Mutational analysis of a minibinder against a Rhodococcus MPT63-like protein

The target is an MPT63-like domain-containing protein from Rhodococcus, possibly a single domain of it: MKRTLIPTVLVALALTAACTSTSTPETATLGGGDSPATSAPAEGGSSGGSDAPAAAGSALTIDSNGATREVTIEGYGPATPAQYGLPATGELVQVTVTIRGIEGTTQLNPLYFTARAEDGTSYQAALGAIDGQLDVGTVPAGDVIRGAVAFDVTGAPVQSIRYTDELGGQLGTWNVQ

The starting design is a 63-residue minibinder: SKRYRARIEYPDENIVNVYAYPEDGSAPPKGIRLDVKGWSEEEVRIMILRAILYLIASIRRQQ

The site consists mostly of target loops, with Pro110 and Leu111 in a helix and Asp152 in a strand. It combines nonpolar side chains, including Leu86, Leu127 and Val136, with the acidic Asp135 and Asp152. The binder meets it with its helix, its third strand and a loop. All structures and binding effects described here come from computation rather than measurement. Each design mutates the baseline, the best binder so far, and is compared with it.

Arg50→Tyr is predicted to impair binding severely. In the baseline, this arginine on the binder's helix lies against target Leu86, Ala126 and Leu127 and forms a salt bridge with Asp152. The variant has no reliable placement on the target. Tyrosine offers packing surface but no positive charge, a likely reason for the loss.

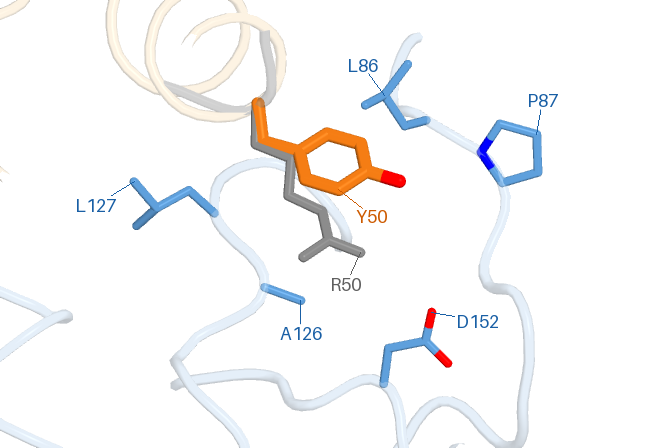
Arg50→Tyr overlaid on the earlier pose near target Leu86, Leu127 and Asp152, with the old side chain gray, the new one orange and target residues blue. Only one of the repeated predictions is pictured each time, with dashes for its possible hydrogen bonds; the description keeps to bonds found in a majority of the models.

With Arg61→Trp, the modelled interaction gets much weaker. Near the end of the binder's helix, a salt bridge to target Asp135 gives way to packing against Asp131. The binder shifts and also loses its Arg50 salt bridge to target Asp152. An uncharged ring appears to be a poor partner for this acidic patch.

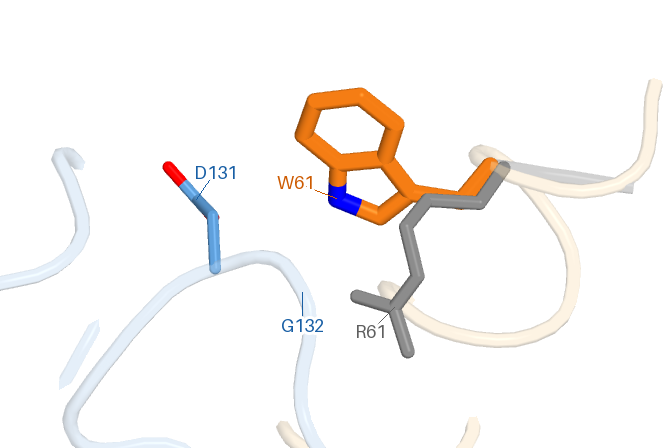
Arg61→Trp with target Asp131 and Gly132.

The Asn17→Gln/Leu53→Val design is predicted to bind better. Binder position 17, in the second strand, makes no lasting target contact with either residue. In the helix, the shorter valine keeps target Leu86 and exchanges Gly85 for Gly128. The binder settles differently: its Arg33 gains hydrogen bonds to target Asn109 and the Glu166 backbone, and its Leu34 replaces Ile32 against target Leu111, although its Ser58 lets go of target Asp135. Valine may let the helix sit more snugly, but neither mutation is tested alone. Both enter the baseline.

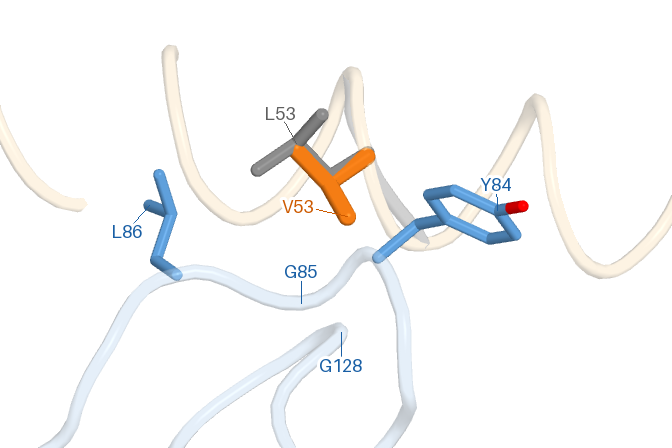
Leu53→Val with target Tyr84, Gly85, Leu86 and Gly128.

Glu13→Asp/Arg50→Asp is predicted to bind far worse. No dependable complex emerges. Binder Glu13 is a loop residue without steady target contact, so suspicion falls on position 50, where a negative charge replaces the partner of target Asp152. This design cannot separate the two effects.

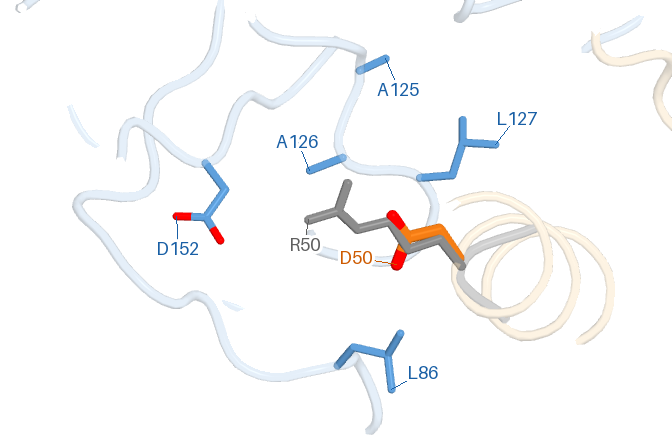
Arg50→Asp overlaid on the earlier pose near target Leu86, Leu127 and Asp152.

For Gly31→Asp/Arg50→Val, predicted binding drops sharply, and the binder's position becomes uncertain. Gly31, in the binder's third strand, only grazes target Val136, so aspartate would add bulk and charge beside a nonpolar group. Valine at position 50 cannot pair with target Asp152. Either change could contribute.

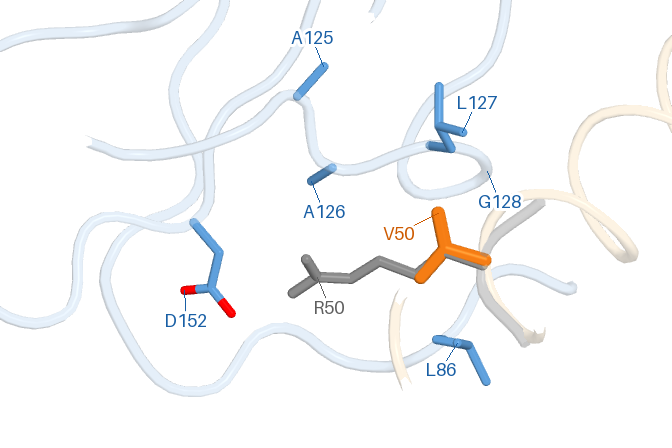
Arg50→Val overlaid on the earlier pose near target Leu86, Leu127 and Asp152.

Trp39→Phe makes the modelled interaction much weaker. Both rings rest on target Gln124 from a binder loop, but with phenylalanine the binder moves, and its Arg33 loses the hydrogen bonds to target Asn109 and Glu166. New bonds from the helix to target Asp135 and Gln133 do not compensate. The larger tryptophan may help hold the neighboring strand in position.

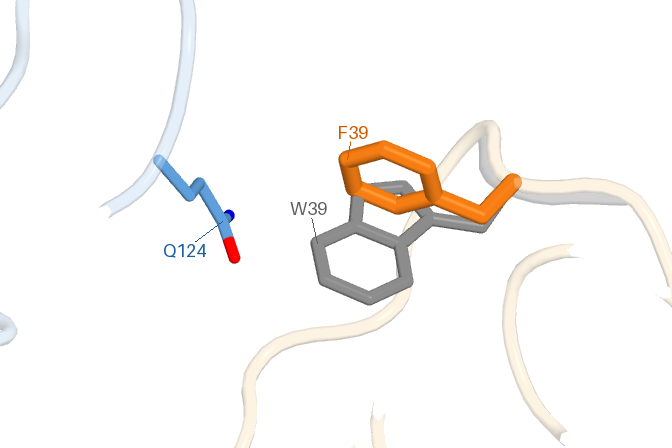
Trp39→Phe with target Gln124.

Arg45→Glu leaves predicted binding about the same. The pose shifts, but neither side chain at this binder helix position engages the target steadily, which probably explains why a charge reversal is tolerated. The baseline keeps arginine.

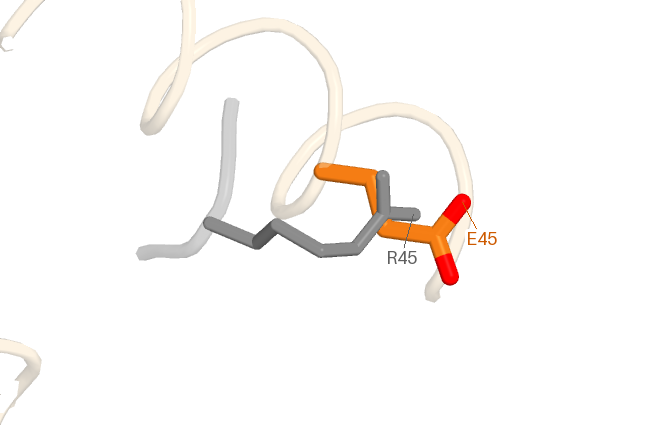
Arg45→Glu, with no target residue close enough to draw.

Arg50→Asp/Tyr54→Phe is predicted to impair binding greatly. The model finds no convincing arrangement. In the baseline, Tyr54 on the binder's helix packs against target Pro110, Leu127, Gln133 and Val136 and hydrogen-bonds to the backbone of Leu134 and Val136. Phenylalanine lacks the hydroxyl that presumably makes those bonds, but its effect is confounded by the charge reversal at position 50.

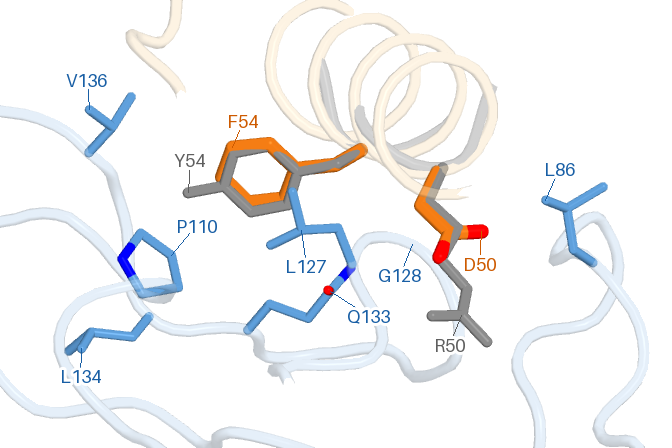
Tyr54→Phe and Arg50→Asp overlaid on the earlier pose near target Leu86, Pro110, Leu127, Leu134 and Val136.

The Val53→Gln design is predicted to bind much worse. Valine sits against target Leu86 and Gly128, whereas glutamine only brushes Tyr84, and in the altered pose binder Met47 leaves target Leu111. A polar amide seems ill suited to a spot that both leucine and valine can occupy.

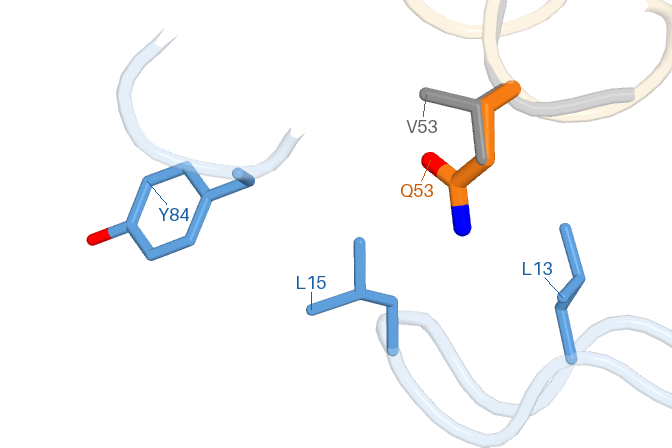
Val53→Gln with target Leu13, Leu15 and Tyr84.

Met47→Leu/Val53→Thr also weakens the modelled interaction substantially. On the binder's helix, Met47 reaches target Leu111 and Leu127, but leucine holds neither. Threonine, though shaped like valine, loses target Leu86 and makes only glancing contact with Tyr84 and Gly128. The binder's third strand loses contacts as well. Reduced reach at 47 and added polarity at 53 are both plausible causes.

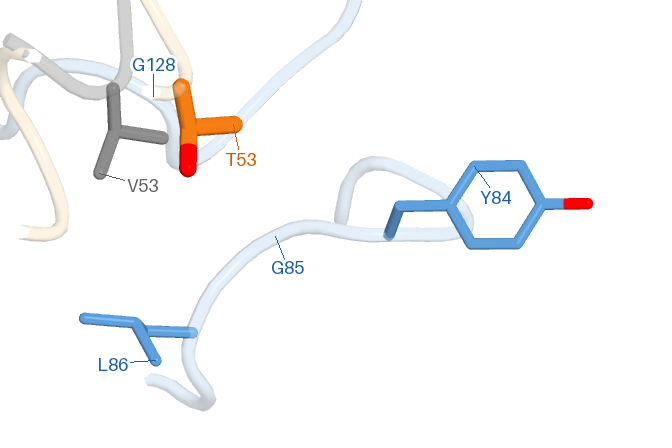
Val53→Thr with target Tyr84, Gly85, Leu86 and Gly128.

Predicted binding is essentially unchanged by Glu13→Gln. The pose moves, but this binder loop position has no persistent target contact before or after, so its charge seems to matter little. The mutation is not kept.

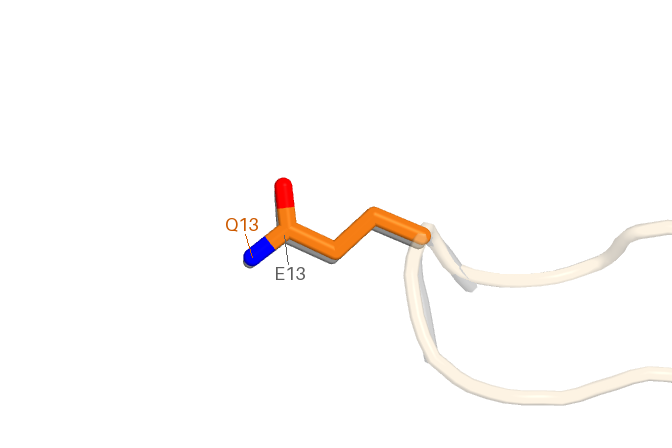
Glu13→Gln, with no target residue within drawing range.

With Ala51→Glu, the modelled interaction gets far weaker. The small alanine on the binder's helix lies just within reach of target Leu127, and the variant cannot be placed with confidence. Glutamate probably forces bulk and charge into a tight, nonpolar space.

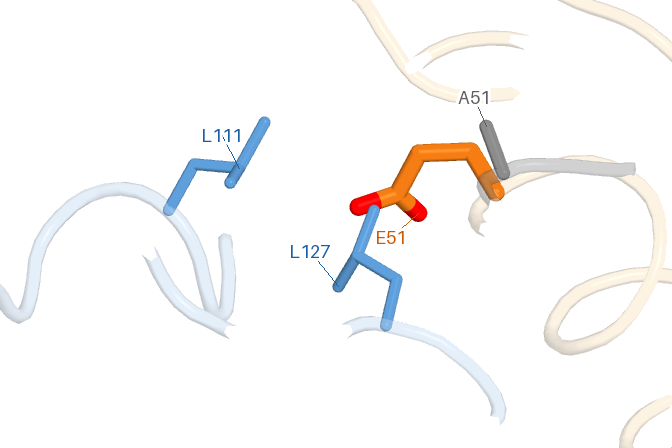
Ala51→Glu overlaid on the earlier pose near target Leu111 and Leu127.

Glu43→Lys/Tyr54→Lys is predicted to bind far worse, again without a trustworthy pose. Glu43, early in the binder's helix, only skims target Thr27 and Ala28. Lysine at 54 removes both ring and hydroxyl and puts a charge beside target Pro110, Leu127 and Val136. That is the likelier cause, though it is not isolated.

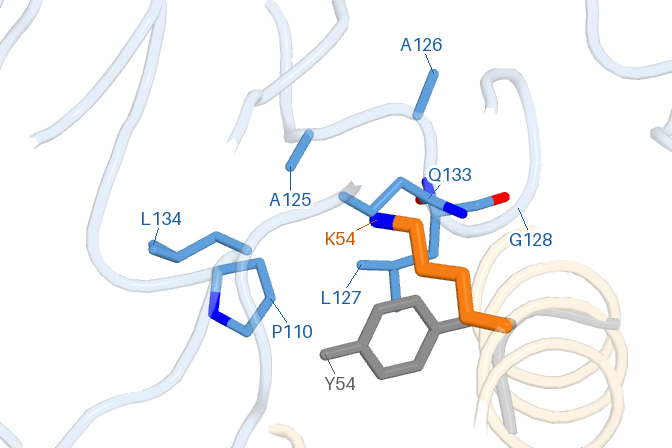
Tyr54→Lys overlaid on the earlier pose near target Pro110, Leu127, Gln133 and Leu134.

Glu13→Gln/Leu49→Tyr brings a large fall in predicted binding. Because Glu13→Gln alone has little effect, tyrosine is probably responsible. It turns a marginal contact between the binder's helix and target Leu86 into full packing, and binder Ser58 regains its bond to target Asp135 as the pose shifts. These added contacts do not explain the decline.

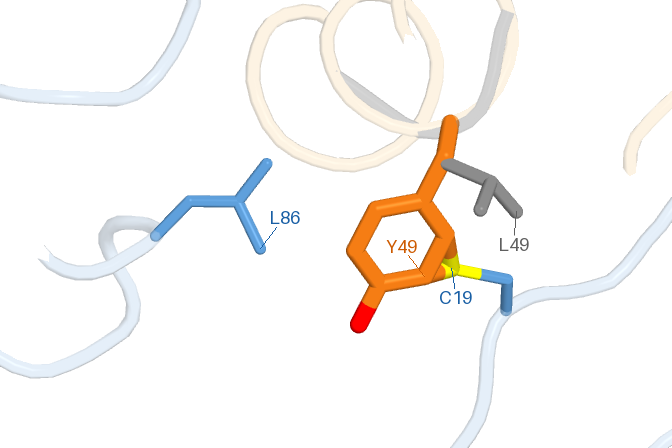
Leu49→Tyr with target Cys19 and Leu86.

Ile32→Met is predicted to impair binding heavily. From the binder's third strand, isoleucine touches target Asn109, Pro110, Leu127 and Val136. Methionine keeps only Leu127 of these and picks up Leu111, while binder Arg33 loses its bond to target Glu166. The branched, more rigid isoleucine appears to fit this hollow better.

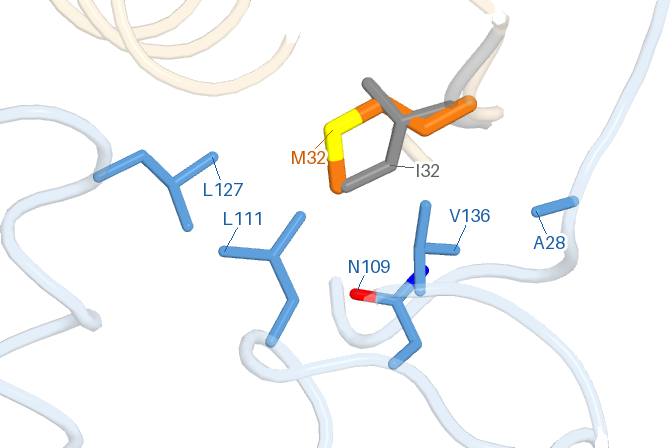
Ile32→Met with target Ala28, Asn109, Leu111, Leu127 and Val136.

Arg50→Asp by itself makes the modelled interaction much weaker. Aspartate still touches target Leu86 and Leu127, but the Ala126 contact and the Asp152 salt bridge are gone. As the binder shifts, its Met47 and Val53 lose target Leu111 and Gly128, respectively. This mutation is thus damaging without any accompanying change, consistent with a need for a long, positive side chain.

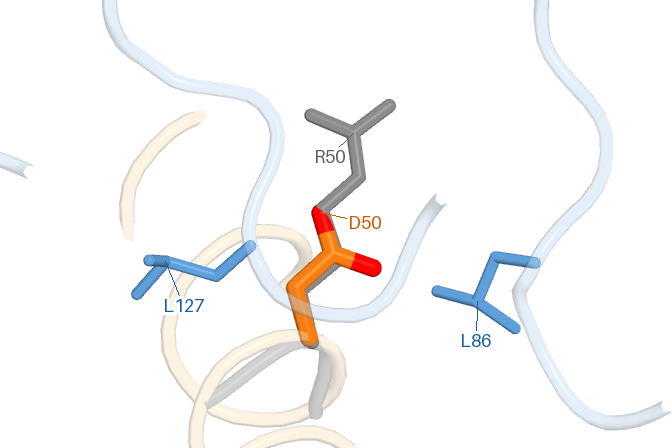
Arg50→Asp with target Leu86 and Leu127.

The Leu49→Phe design is predicted to bind worse. Like tyrosine, phenylalanine packs on target Leu86 more fully than leucine does, but binder Arg50 comes away from target Ala126, and binder Val53 from target Gly128. An aromatic ring at this edge may nudge the helix out of its preferred position.

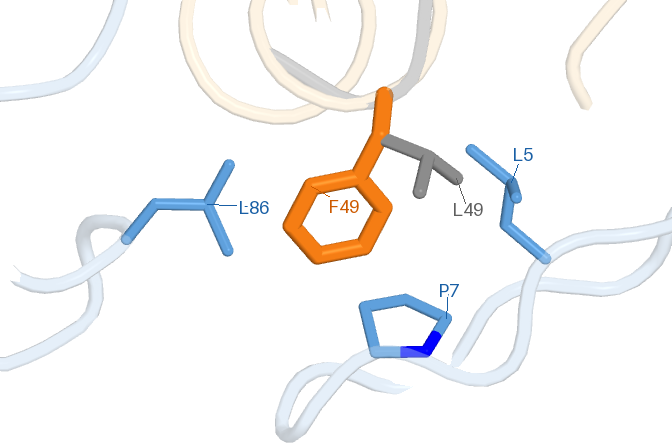
Leu49→Phe with target Leu5, Pro7 and Leu86.

Leu49→Met/Arg50→Tyr is predicted to bind much worse, and no well-defined complex results. The pair alters a light contact with target Leu86 and removes the salt bridge to Asp152. Arg50→Tyr alone has the same effect on the starting design, so little can be concluded about methionine.

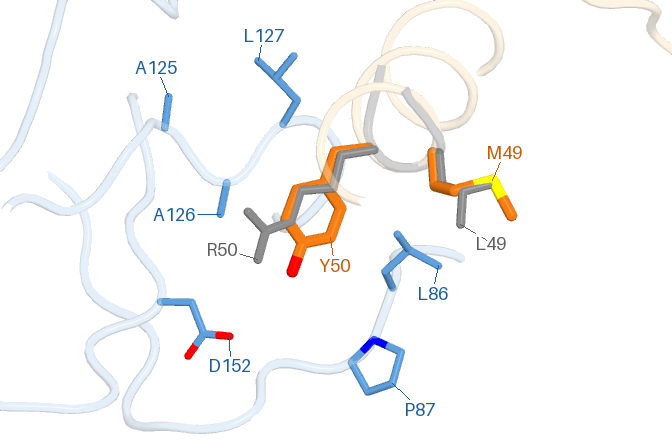
Arg50→Tyr and Leu49→Met overlaid on the earlier pose near target Leu86, Leu127 and Asp152.

With Leu34→Met, the modelled interaction gets stronger. Both side chains pack on target Leu111 from the binder's third strand. After a shift in pose, binder Ile32 also reaches target Leu111, and binder Ser58 recovers its hydrogen bond to target Asp135. Methionine's flexibility may allow strand and helix to seat together. The mutation joins the baseline.

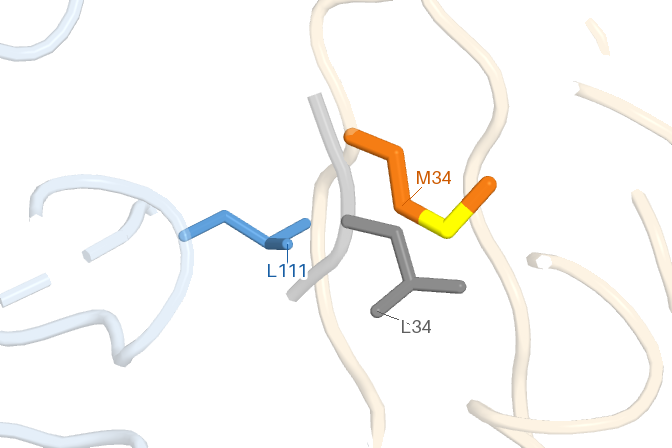
Leu34→Met with target Leu111.

The best design overall carries Asn17→Gln/Leu34→Met/Leu53→Val, has a confidently modelled interface and is predicted to bind far better than the start: SKRYRARIEYPDENIVQVYAYPEDGSAPPKGIRMDVKGWSEEEVRIMILRAIVYLIASIRRQQ

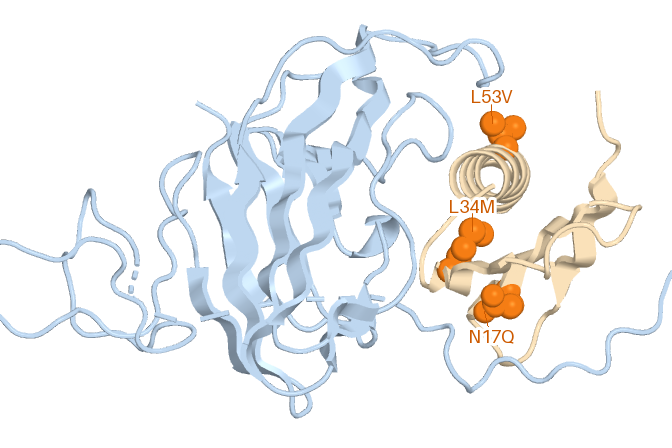
The final complex, with the target pale blue, the binder pale orange and side chains that differ from the start shown as orange spheres.

For this target, the predictions favor a nonpolar center with positive charges facing the acidic residues. On the binder's helix, that means Arg50 against target Asp152, and Arg61 with Ser58 against target Asp135. Between them, binder Tyr54 provides ring packing and hydrogen bonds to the target backbone, although it is only ever mutated alongside another residue. Binder Ile32, Met34 and Met47 cover the patch around target Leu111 and Leu127, with a branched side chain preferred at 32 and a flexible one at 34. Binder Arg33 ties the strand to target Asn109 and Glu166, and binder Trp39 supplies a large ring at target Gln124.

The predictions also favor keeping binder position 51 small and position 53 compact and nonpolar, while positions 13 and 45 tolerate the charge changes tested on their own. They argue against replacing either salt-bridging arginine, shrinking the ring at 39, introducing charge at 51 or polarity at 53, and placing an aromatic ring at 49, even though it adds contact with the target.